# Design review: a minibinder for a VOC domain-containing protein

The target is a VOC domain-containing protein, or possibly one domain of it. Its binding site is a face of β-strands bordered by loops.

Target sequence: MELGAFSVSLTVKDINKSKAFYENLGFQSFGGDPEQHWLIMKNGSCVIGLFQGMFEQNILTFNPGWNQEAENMDWFTDVRDLQKQLKEKGIKILSEADEAGEGPESFTIEDPDGNPILIDQHR

Starting 68-residue binder: NKKEKESRLKWLQLISDAVMSIMAFEYLKIAEKGDDDEEDIEKRREIIDKAFKLAGSFVENILEIANQ

Predicted starting complex, target first:
């Protein structure tokens, strides 16, 4: 099962301290504004978001149909088929994709610890 | 360069949509639980206020990148 491009959005207490920490890990600012309390950082294929005071749980996101350079893939498993496969495995879908049709759709699951995971197809 | 600009805009789109979707989902979970409690009403207002400010900041960043 391939889920597509991956990123994580981290809740942080002090975005400037977190920015400096991830810079020491080789991440560079890629978007956002620390004065507005959010920042996107990238180290090669690793993409993270830092968000201060917006949400309480870290968010994992997968984007079917795009690779880690956010480029279209020649083939991929449609989000509706991913949802069906996960349902067959007994995974509860919290916010369902409409299983009819084609194109952009999304669904949400939680891991056993309640961390939200968004599967978000934009094509 | 235009490839770098395109990548920044695409990642911004992916991440902003994910964060806004999860914040909306958090709002709906509180509303489903009950809406007569003063604490729950205030939590929903806070989520909405944060989401509006964040959405405005996303748009500003998109425009800044697009105009480079």
């Amino acid at each position: 099962m391939e889920l597509g491009a991956f990123s994580v959005s981290l809740t942080v207490k002090d975005i400037n301290k977190s920015k400096a920490f991830y810079e020491n890990l080789g991440f560079q600012s890629f978007g956002g504004d620390p004065e507005q309390h959010w920042l996107i950082m990238k180290n090669g294929s690793c993409v993270i978001g830092l968000f201060q005071g917006m949400f309480e749980q870290n968010i994992l996101t997968f984007n079917p149909g795009w690779n880690q350079e956010a480029e279209n893939m020649d083939w991929f498993t449609d989000v509706r088929d991913l949802q069906k496969q996960l349902k067959e495995k007994g995974i509860k879908i919290l916010s369902e994709a409409d299983e009819a049709g084609e194109g952009p759709e999304s669904f949400t699951i939680e891991d056993p610890d309640g961390n939200p995971i968004l599967i978000d197809q934009h094509r | 360069n235009k490839k770098e600009k395109e990548s920044r805009l695409k990642w911004l789109q992916l991440i902003s949509d994910a964060v806004m979707s999860i914040m909306a989902f958090e709002y709906l979970k509180i509303a489903e639980k009950g809406d007569d409690d003063e604490e729950d009403i205030e939590k929903r207002r806070e989520i909405i206020d944060k989401a509006f400010k964040l959405a405005g900041s996303f748009v500003e960043n998109i425009l800044e990148i697009a105009n480079q």

The binder's first helix crosses the strands, meeting target Ile40, Val47, Phe51 and Ile59. Its second helix lies against target Trp38 and Met54. All structures and binding effects here come from computation, not measurement.

Headings give each mutant's binder substitutions, made in the incumbent, the best design so far.

## Trp11 to Tyr, Gln13 to Pro, Phe58 to Val

Trp11 nestles among target residues including Phe30 and Val47, Gln13 hydrogen-bonds to target His122, and Phe58 touches target Trp38 and Phe51. With these substitutions, the binder is predicted to underperform the starting design by far. No reliable pose emerges, but proline plausibly disrupts the first helix.

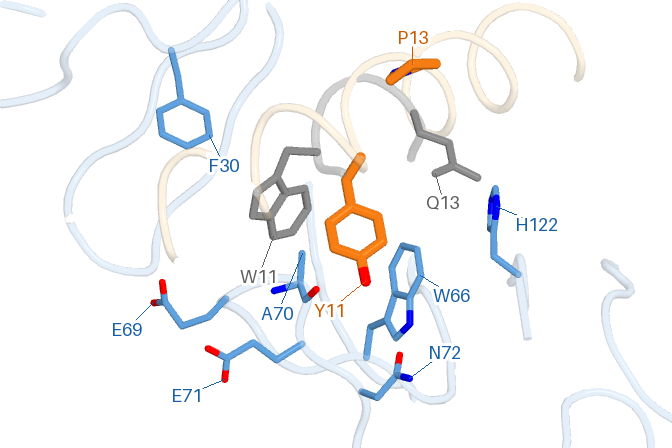
Trp11 to Tyr and Gln13 to Pro, overlaid on the earlier pose, with old side chains gray, new ones orange and target residues, including Phe30 and His122, blue. In every panel, a dashed line is a polar contact in that particular model; the text follows the consensus of the predictions, so the two can differ.

## Ile22 to Met, Phe25 to Arg, Phe58 to Val

Ile22 touches target Ile59, Phe25 target Leu94, and Phe58 target Trp38 and Phe51. The short version: better predicted binding, and a new incumbent. Met22 additionally reaches target Thr108 and Leu118, Arg25 hydrogen-bonds to target Ser95 and Ser106, and Val58 keeps only target Trp38. Longer reach and polar pairing may both help.

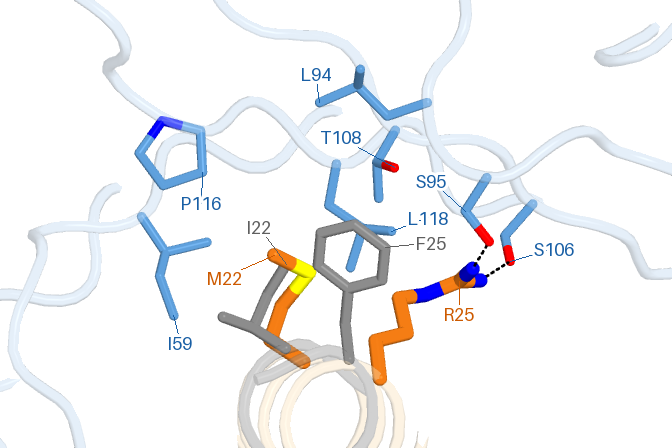
Ile22 to Met and Phe25 to Arg, with target Ile59, Ser95, Ser106 and Leu118.

## Leu12 to Lys, Ala18 to Gly, Leu54 to Val

Leu12 rests on target Trp38 and Ile40, Ala18 on target Thr61, and Leu54 on target Trp38, Phe51 and Met54. The prediction is strongly unfavorable, with no dependable pose. Possible causes are charge on a hydrophobic patch, a helix loosened by glycine, and valine's shorter reach.

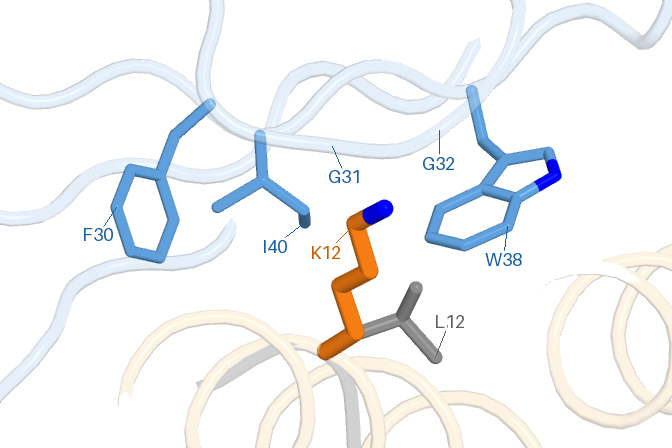
Leu12 to Lys, with target Trp38 and Ile40.

## Lys10 to Ala, Ile15 to Leu, Val58 to Ala

Lys10 contacts target Trp66 and Ala70, Ile15 target Ser7, Ile40 and Phe51, and Val58 target Trp38. Computed affinity hardly moves, so the incumbent stays. Ala10 loses target Ala70 and Leu15 loses target Phe51, while Ala58 keeps its partner. New packing elsewhere may compensate.

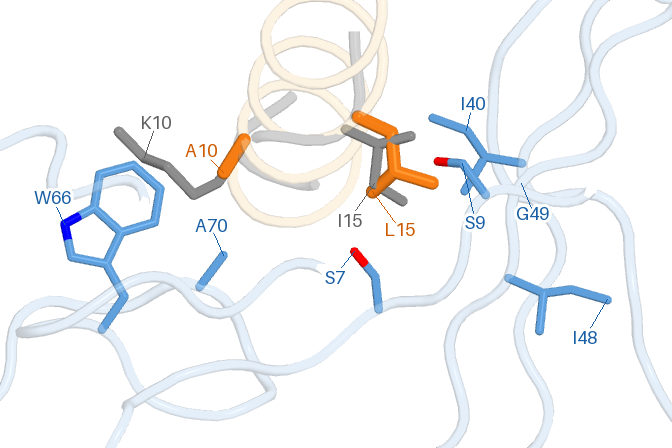
Ile15 to Leu and Lys10 to Ala, with target Ser7, Ile40 and Trp66.

## Lys10 to Phe, Ile15 to Asn, Lys50 to Ser

Lys10 lies against target Trp66 and Ala70, Ile15 sits on the strands, and Lys50 hydrogen-bonds to the target's Gly53 backbone. The predicted outcome is a large loss of affinity. Phe10 keeps both partners, but Asn15 retains only target Ile40 and Ser50 loses the hydrogen bond. A polar amide on the largely hydrophobic strand surface is probably costly.

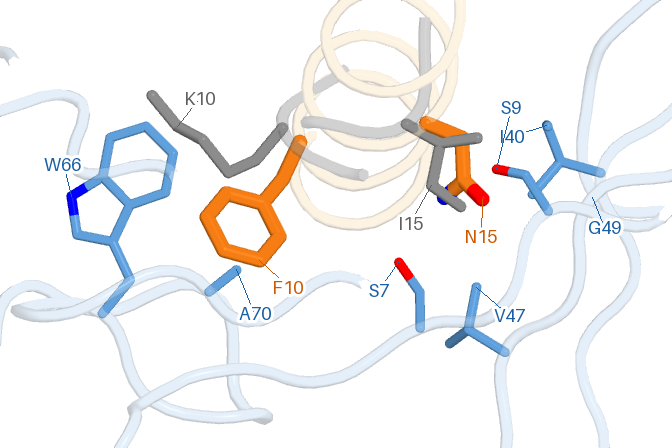
Ile15 to Asn and Lys10 to Phe, with target Ile40, Trp66 and Ala70.

## Ser7 to Ala, Leu14 to Val, Ile15 to Phe

Binder Ser7 grazes target Phe30 and Glu69, Leu14 touches target Asn63 and His122, and Ile15 meets target Ser7, Ile40 and Phe51. The target is predicted to be engaged better, and this mutant becomes the incumbent. Ala7 remains marginal, and Val14 trades target His122 for Trp66. Phe15 adds target Val47, Ile48 and Gly49, suggesting that its ring fills space left open by the glycine.

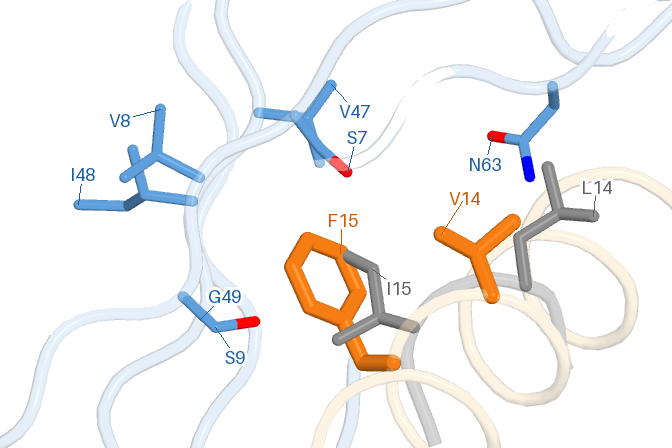
Ile15 to Phe and Leu14 to Val, with target Val47, Ile48, Gly49 and Asn63.

## Lys3 to Leu, Glu4 to Ala, Leu12 to Met

Lys3 forms a salt bridge with target Glu71, Glu4 brushes target Phe30, and Leu12 touches target Trp38. The mutant is predicted to underperform the incumbent. Met12 adds target Ile40, but Leu3 and Ala4 make no lasting contact, and binder Arg8 loses its hydrogen bond to the target's Phe30 backbone. The polar losses may outweigh the added packing.

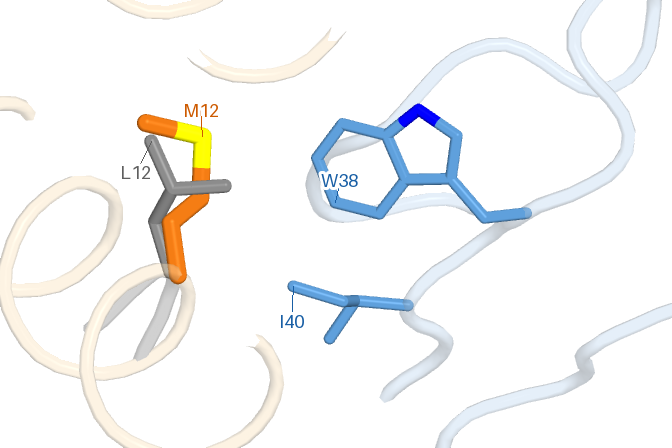
Leu12 to Met, with target Trp38 and Ile40.

## Ala7 to Gly, Val14 to Gln, Asp17 to Ser

Ala7 skims target Phe30, Val14 contacts target Asn63 and Trp66, and Asp17 faces the like charge of target Asp120. In short, predicted binding is worse. Yet Gln14 hydrogen-bonds to target Ser7 and Asn63, and Ser17 to target Asp120. These bonds may not repay the cost of shedding water, and glycine may weaken the helix. Binder Met22 and Arg25 also lose contact with target Gln57.

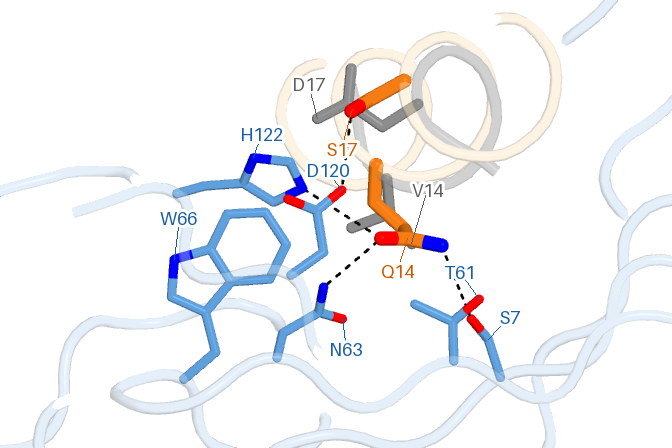
Val14 to Gln and Asp17 to Ser, with target Ser7, Asn63 and Asp120.

## Trp11 to Tyr, Ser21 to Thr, Leu54 to Phe

Trp11 contacts target Phe30, Val47, Gln68 and Ala70, Ser21 grazes target Thr108 and Leu118, and Leu54 meets target Trp38 and Met54. The computed effect is favorable, and the mutant becomes the incumbent. Tyr11 keeps those partners and hydrogen-bonds to the target's Gln68 backbone, while Thr21 stays peripheral. The new bond may help, as may Phe54 covering the same two partners more fully.

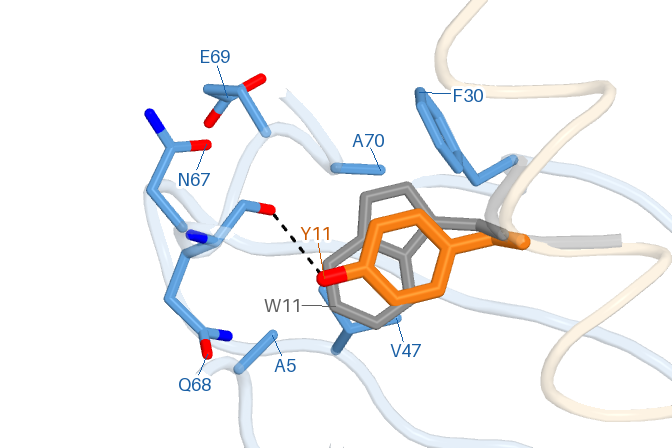
Trp11 to Tyr, with target Phe30, Val47 and Gln68.

## Lys10 to Arg, Leu12 to Ile, Gly56 to Lys

Lys10 touches target Trp66 and bonds to the target's Ala70 backbone, Leu12 rests on target Trp38, and Gly56 has no stable partner. Predicted affinity stays about level, and the incumbent stands. Arg10 adds a hydrogen bond to target Asn72, Ile12 adds target Ile40, and Lys56 remains unengaged. The contacts do not explain why these additions bring no benefit.

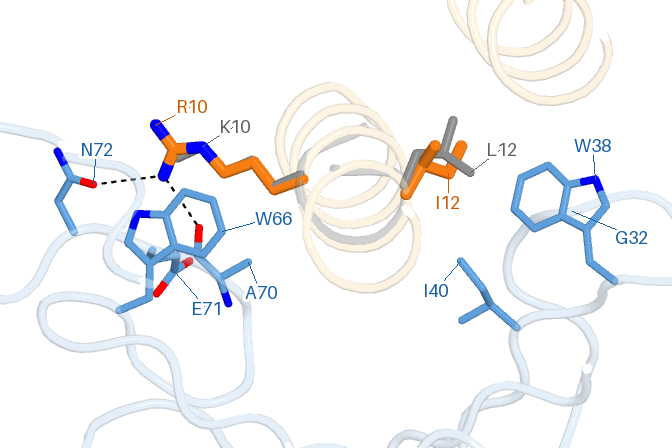
Lys10 to Arg and Leu12 to Ile, with target Ile40, Ala70 and Asn72.

## Leu12 to Gln, Phe15 to Leu, Ser57 to His

Leu12 touches target Trp38, Ser57 hydrogen-bonds to it, and Phe15 spans the strands. The prediction is a loss of affinity. Gln12 keeps its partner, but Leu15 gives up target Ser7, Val47 and Ile48, and His57 retains only target Gln36. Binder Asn61 also loses target Gly32 and Trp38. Thinner contact from both helices is the likely cause.

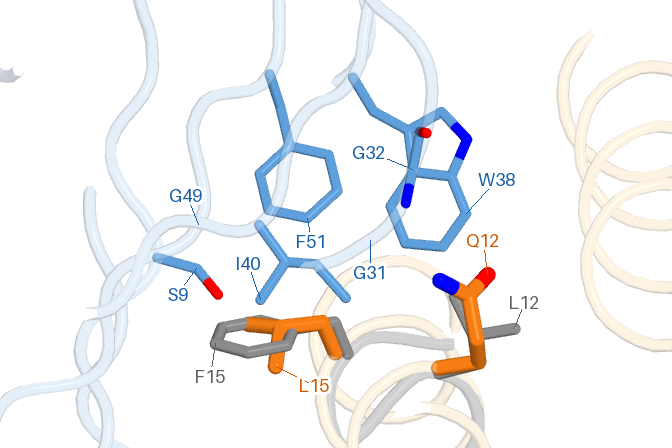
Phe15 to Leu and Leu12 to Gln, with target Trp38, Ile40 and Phe51.

## Phe15 to Glu, Phe54 to Leu, Asn61 to Leu

Phe15 covers the strands around target Gly49, Phe54 contacts target Trp38 and Met54, and Asn61 bonds to the target's Gly32 backbone. Modelled engagement is worse than the incumbent's. Glu15 hydrogen-bonds to target Ser9 but packs against only target Ile40 and Phe51. Both leucines keep the old packing partners, though Leu61 loses the backbone bond. Burying a carboxylate probably contributes.

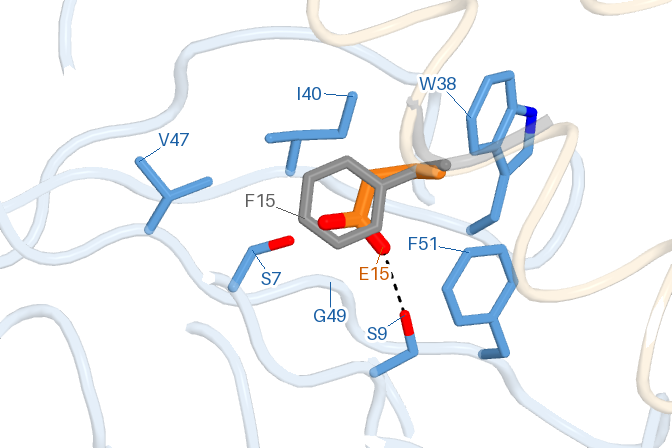
Phe15 to Glu, with target Ser9, Ile40 and Phe51.

## Lys50 to His, Phe54 to Val, Asn61 to Met

Lys50 and Asn61 bond to the target backbone at Gly53 and Gly32, while Phe54 lies against target Trp38 and Met54. The mutant is predicted to fall far short of the incumbent. His50 shifts to target Met54 and Met61 to target Gly31, and both bonds vanish. With the smaller Val54 against the same partners, the second helix is probably poorly anchored.

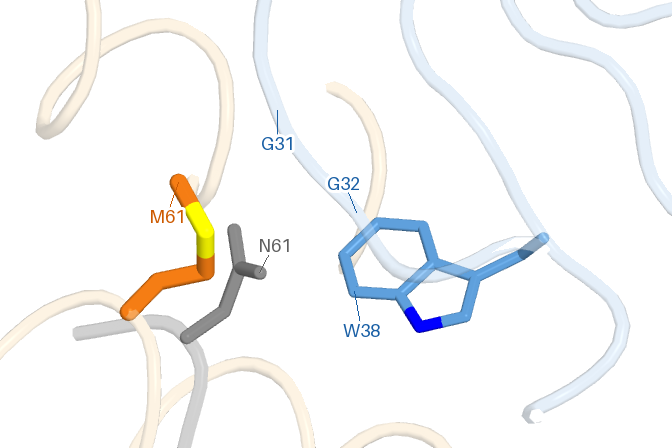
Asn61 to Met, with target Gly31, Gly32 and Trp38.

## Arg8 to Met, Arg25 to Tyr, Phe54 to Leu

Arg8 bonds to the target's Phe30 backbone, Arg25 now pairs with target Gln57 and Glu110, and Phe54 meets target Trp38 and Met54. In brief, worse binding is expected. Met8 keeps only packing, Tyr25 offers target Glu110 a hydrogen bond in place of a salt bridge, and Leu54 keeps its partners. Weaker polar anchoring and reduced bulk at binder position 54 could each matter.

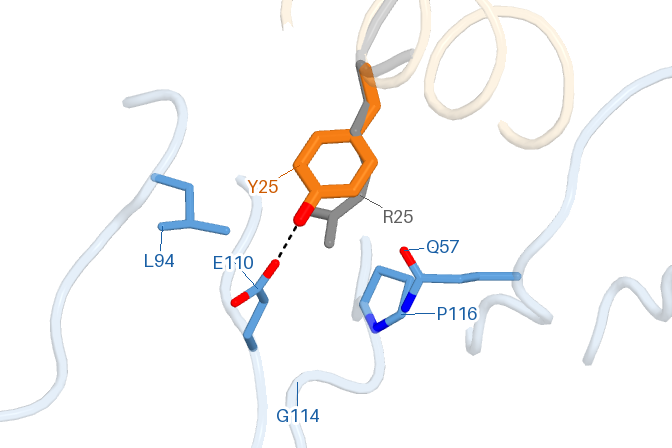
Arg25 to Tyr, with target Gln57, Glu110 and Pro116.

## Gln13 to Val, Asp17 to Tyr, Asn61 to Arg

Gln13 bonds to target His122, Asp17 sits beside target Asp120, and Asn61 bonds to target Gly32. The predicted effect is roughly neutral, so the incumbent remains. Tyr17 removes the like-charge pairing, bonds to target Ser106 and packs more widely, while Arg61 forms a salt bridge with target Asp33. Losing both original hydrogen bonds may cancel these gains.

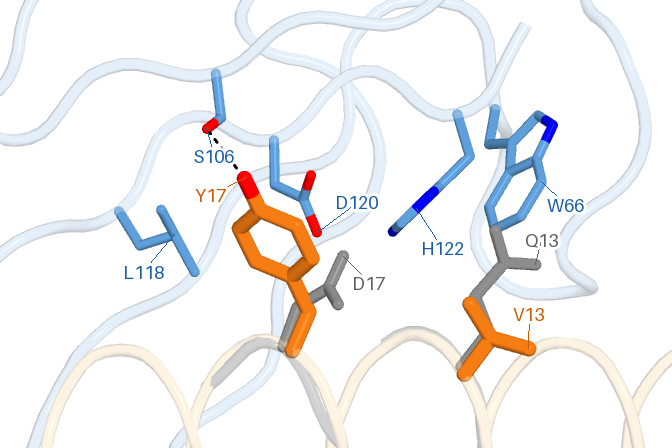
Asp17 to Tyr and Gln13 to Val, with target Ser106, Asp120 and His122.

## Glu6 to Ile, Phe15 to Ser, Met23 to Phe

Glu6 has no persistent contact, Phe15 covers the strands, and Met23 touches target Met54. Computed affinity moves downward. Ile6 stays unengaged and Phe23 keeps its partner, but Ser15 reaches only target Ile40, probably leaving a gap where the ring was.

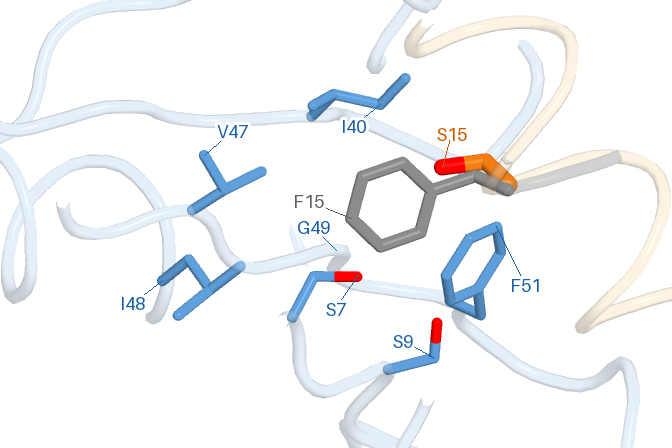
Phe15 to Ser, with target Ile40, Val47, Gly49 and Phe51.

## The resulting design

The best design carries Ser7 to Ala, Trp11 to Tyr, Leu14 to Val, Ile15 to Phe, Ser21 to Thr, Ile22 to Met, Phe25 to Arg, Leu54 to Phe and Phe58 to Val. It is predicted to bind far better than the start, with a confidently modelled interface.

Final sequence: NKKEKEARLKYLQVFSDAVMTMMAREYLKIAEKGDDDEEDIEKRREIIDKAFKFAGSVVENILEIANQ

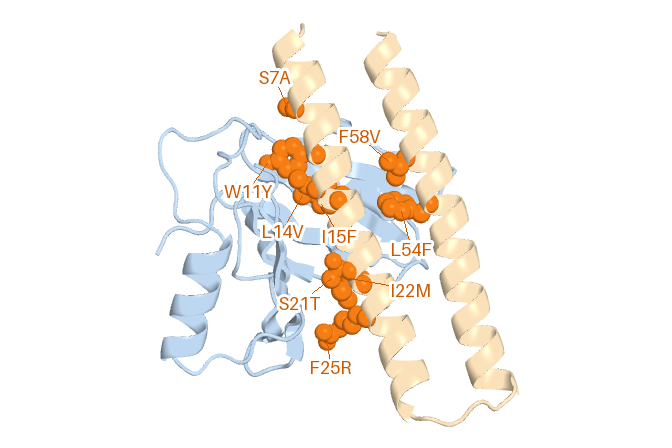
The final complex, target pale blue and binder pale orange, with side chains that differ from the start as orange spheres.

## What this target wants

Because substitutions come in groups, preferences at single positions are inferences. The predictions favor an aromatic center: Phe15 over the strands around target Gly49, Tyr11 among target Phe30, Val47 and Gln68, and Phe54 against target Trp38 and Met54. Nearby, they favor Leu or Ile at binder position 12 and compact, nonpolar Val14, with Met22 reaching target Ile59. Binder position 58 needs no ring.

At the rim, they favor hydrogen-bond donors to the target backbone (binder Arg8, Lys50 and Asn61), small Ser57 beside target Trp38, and positive Arg25 near target Glu110.

They disfavor mutants with a smaller or polar residue at binder position 15, valine at 54, or proline or glycine introduced into the first helix. Extra hydrogen bonds alone do not reliably improve predicted binding.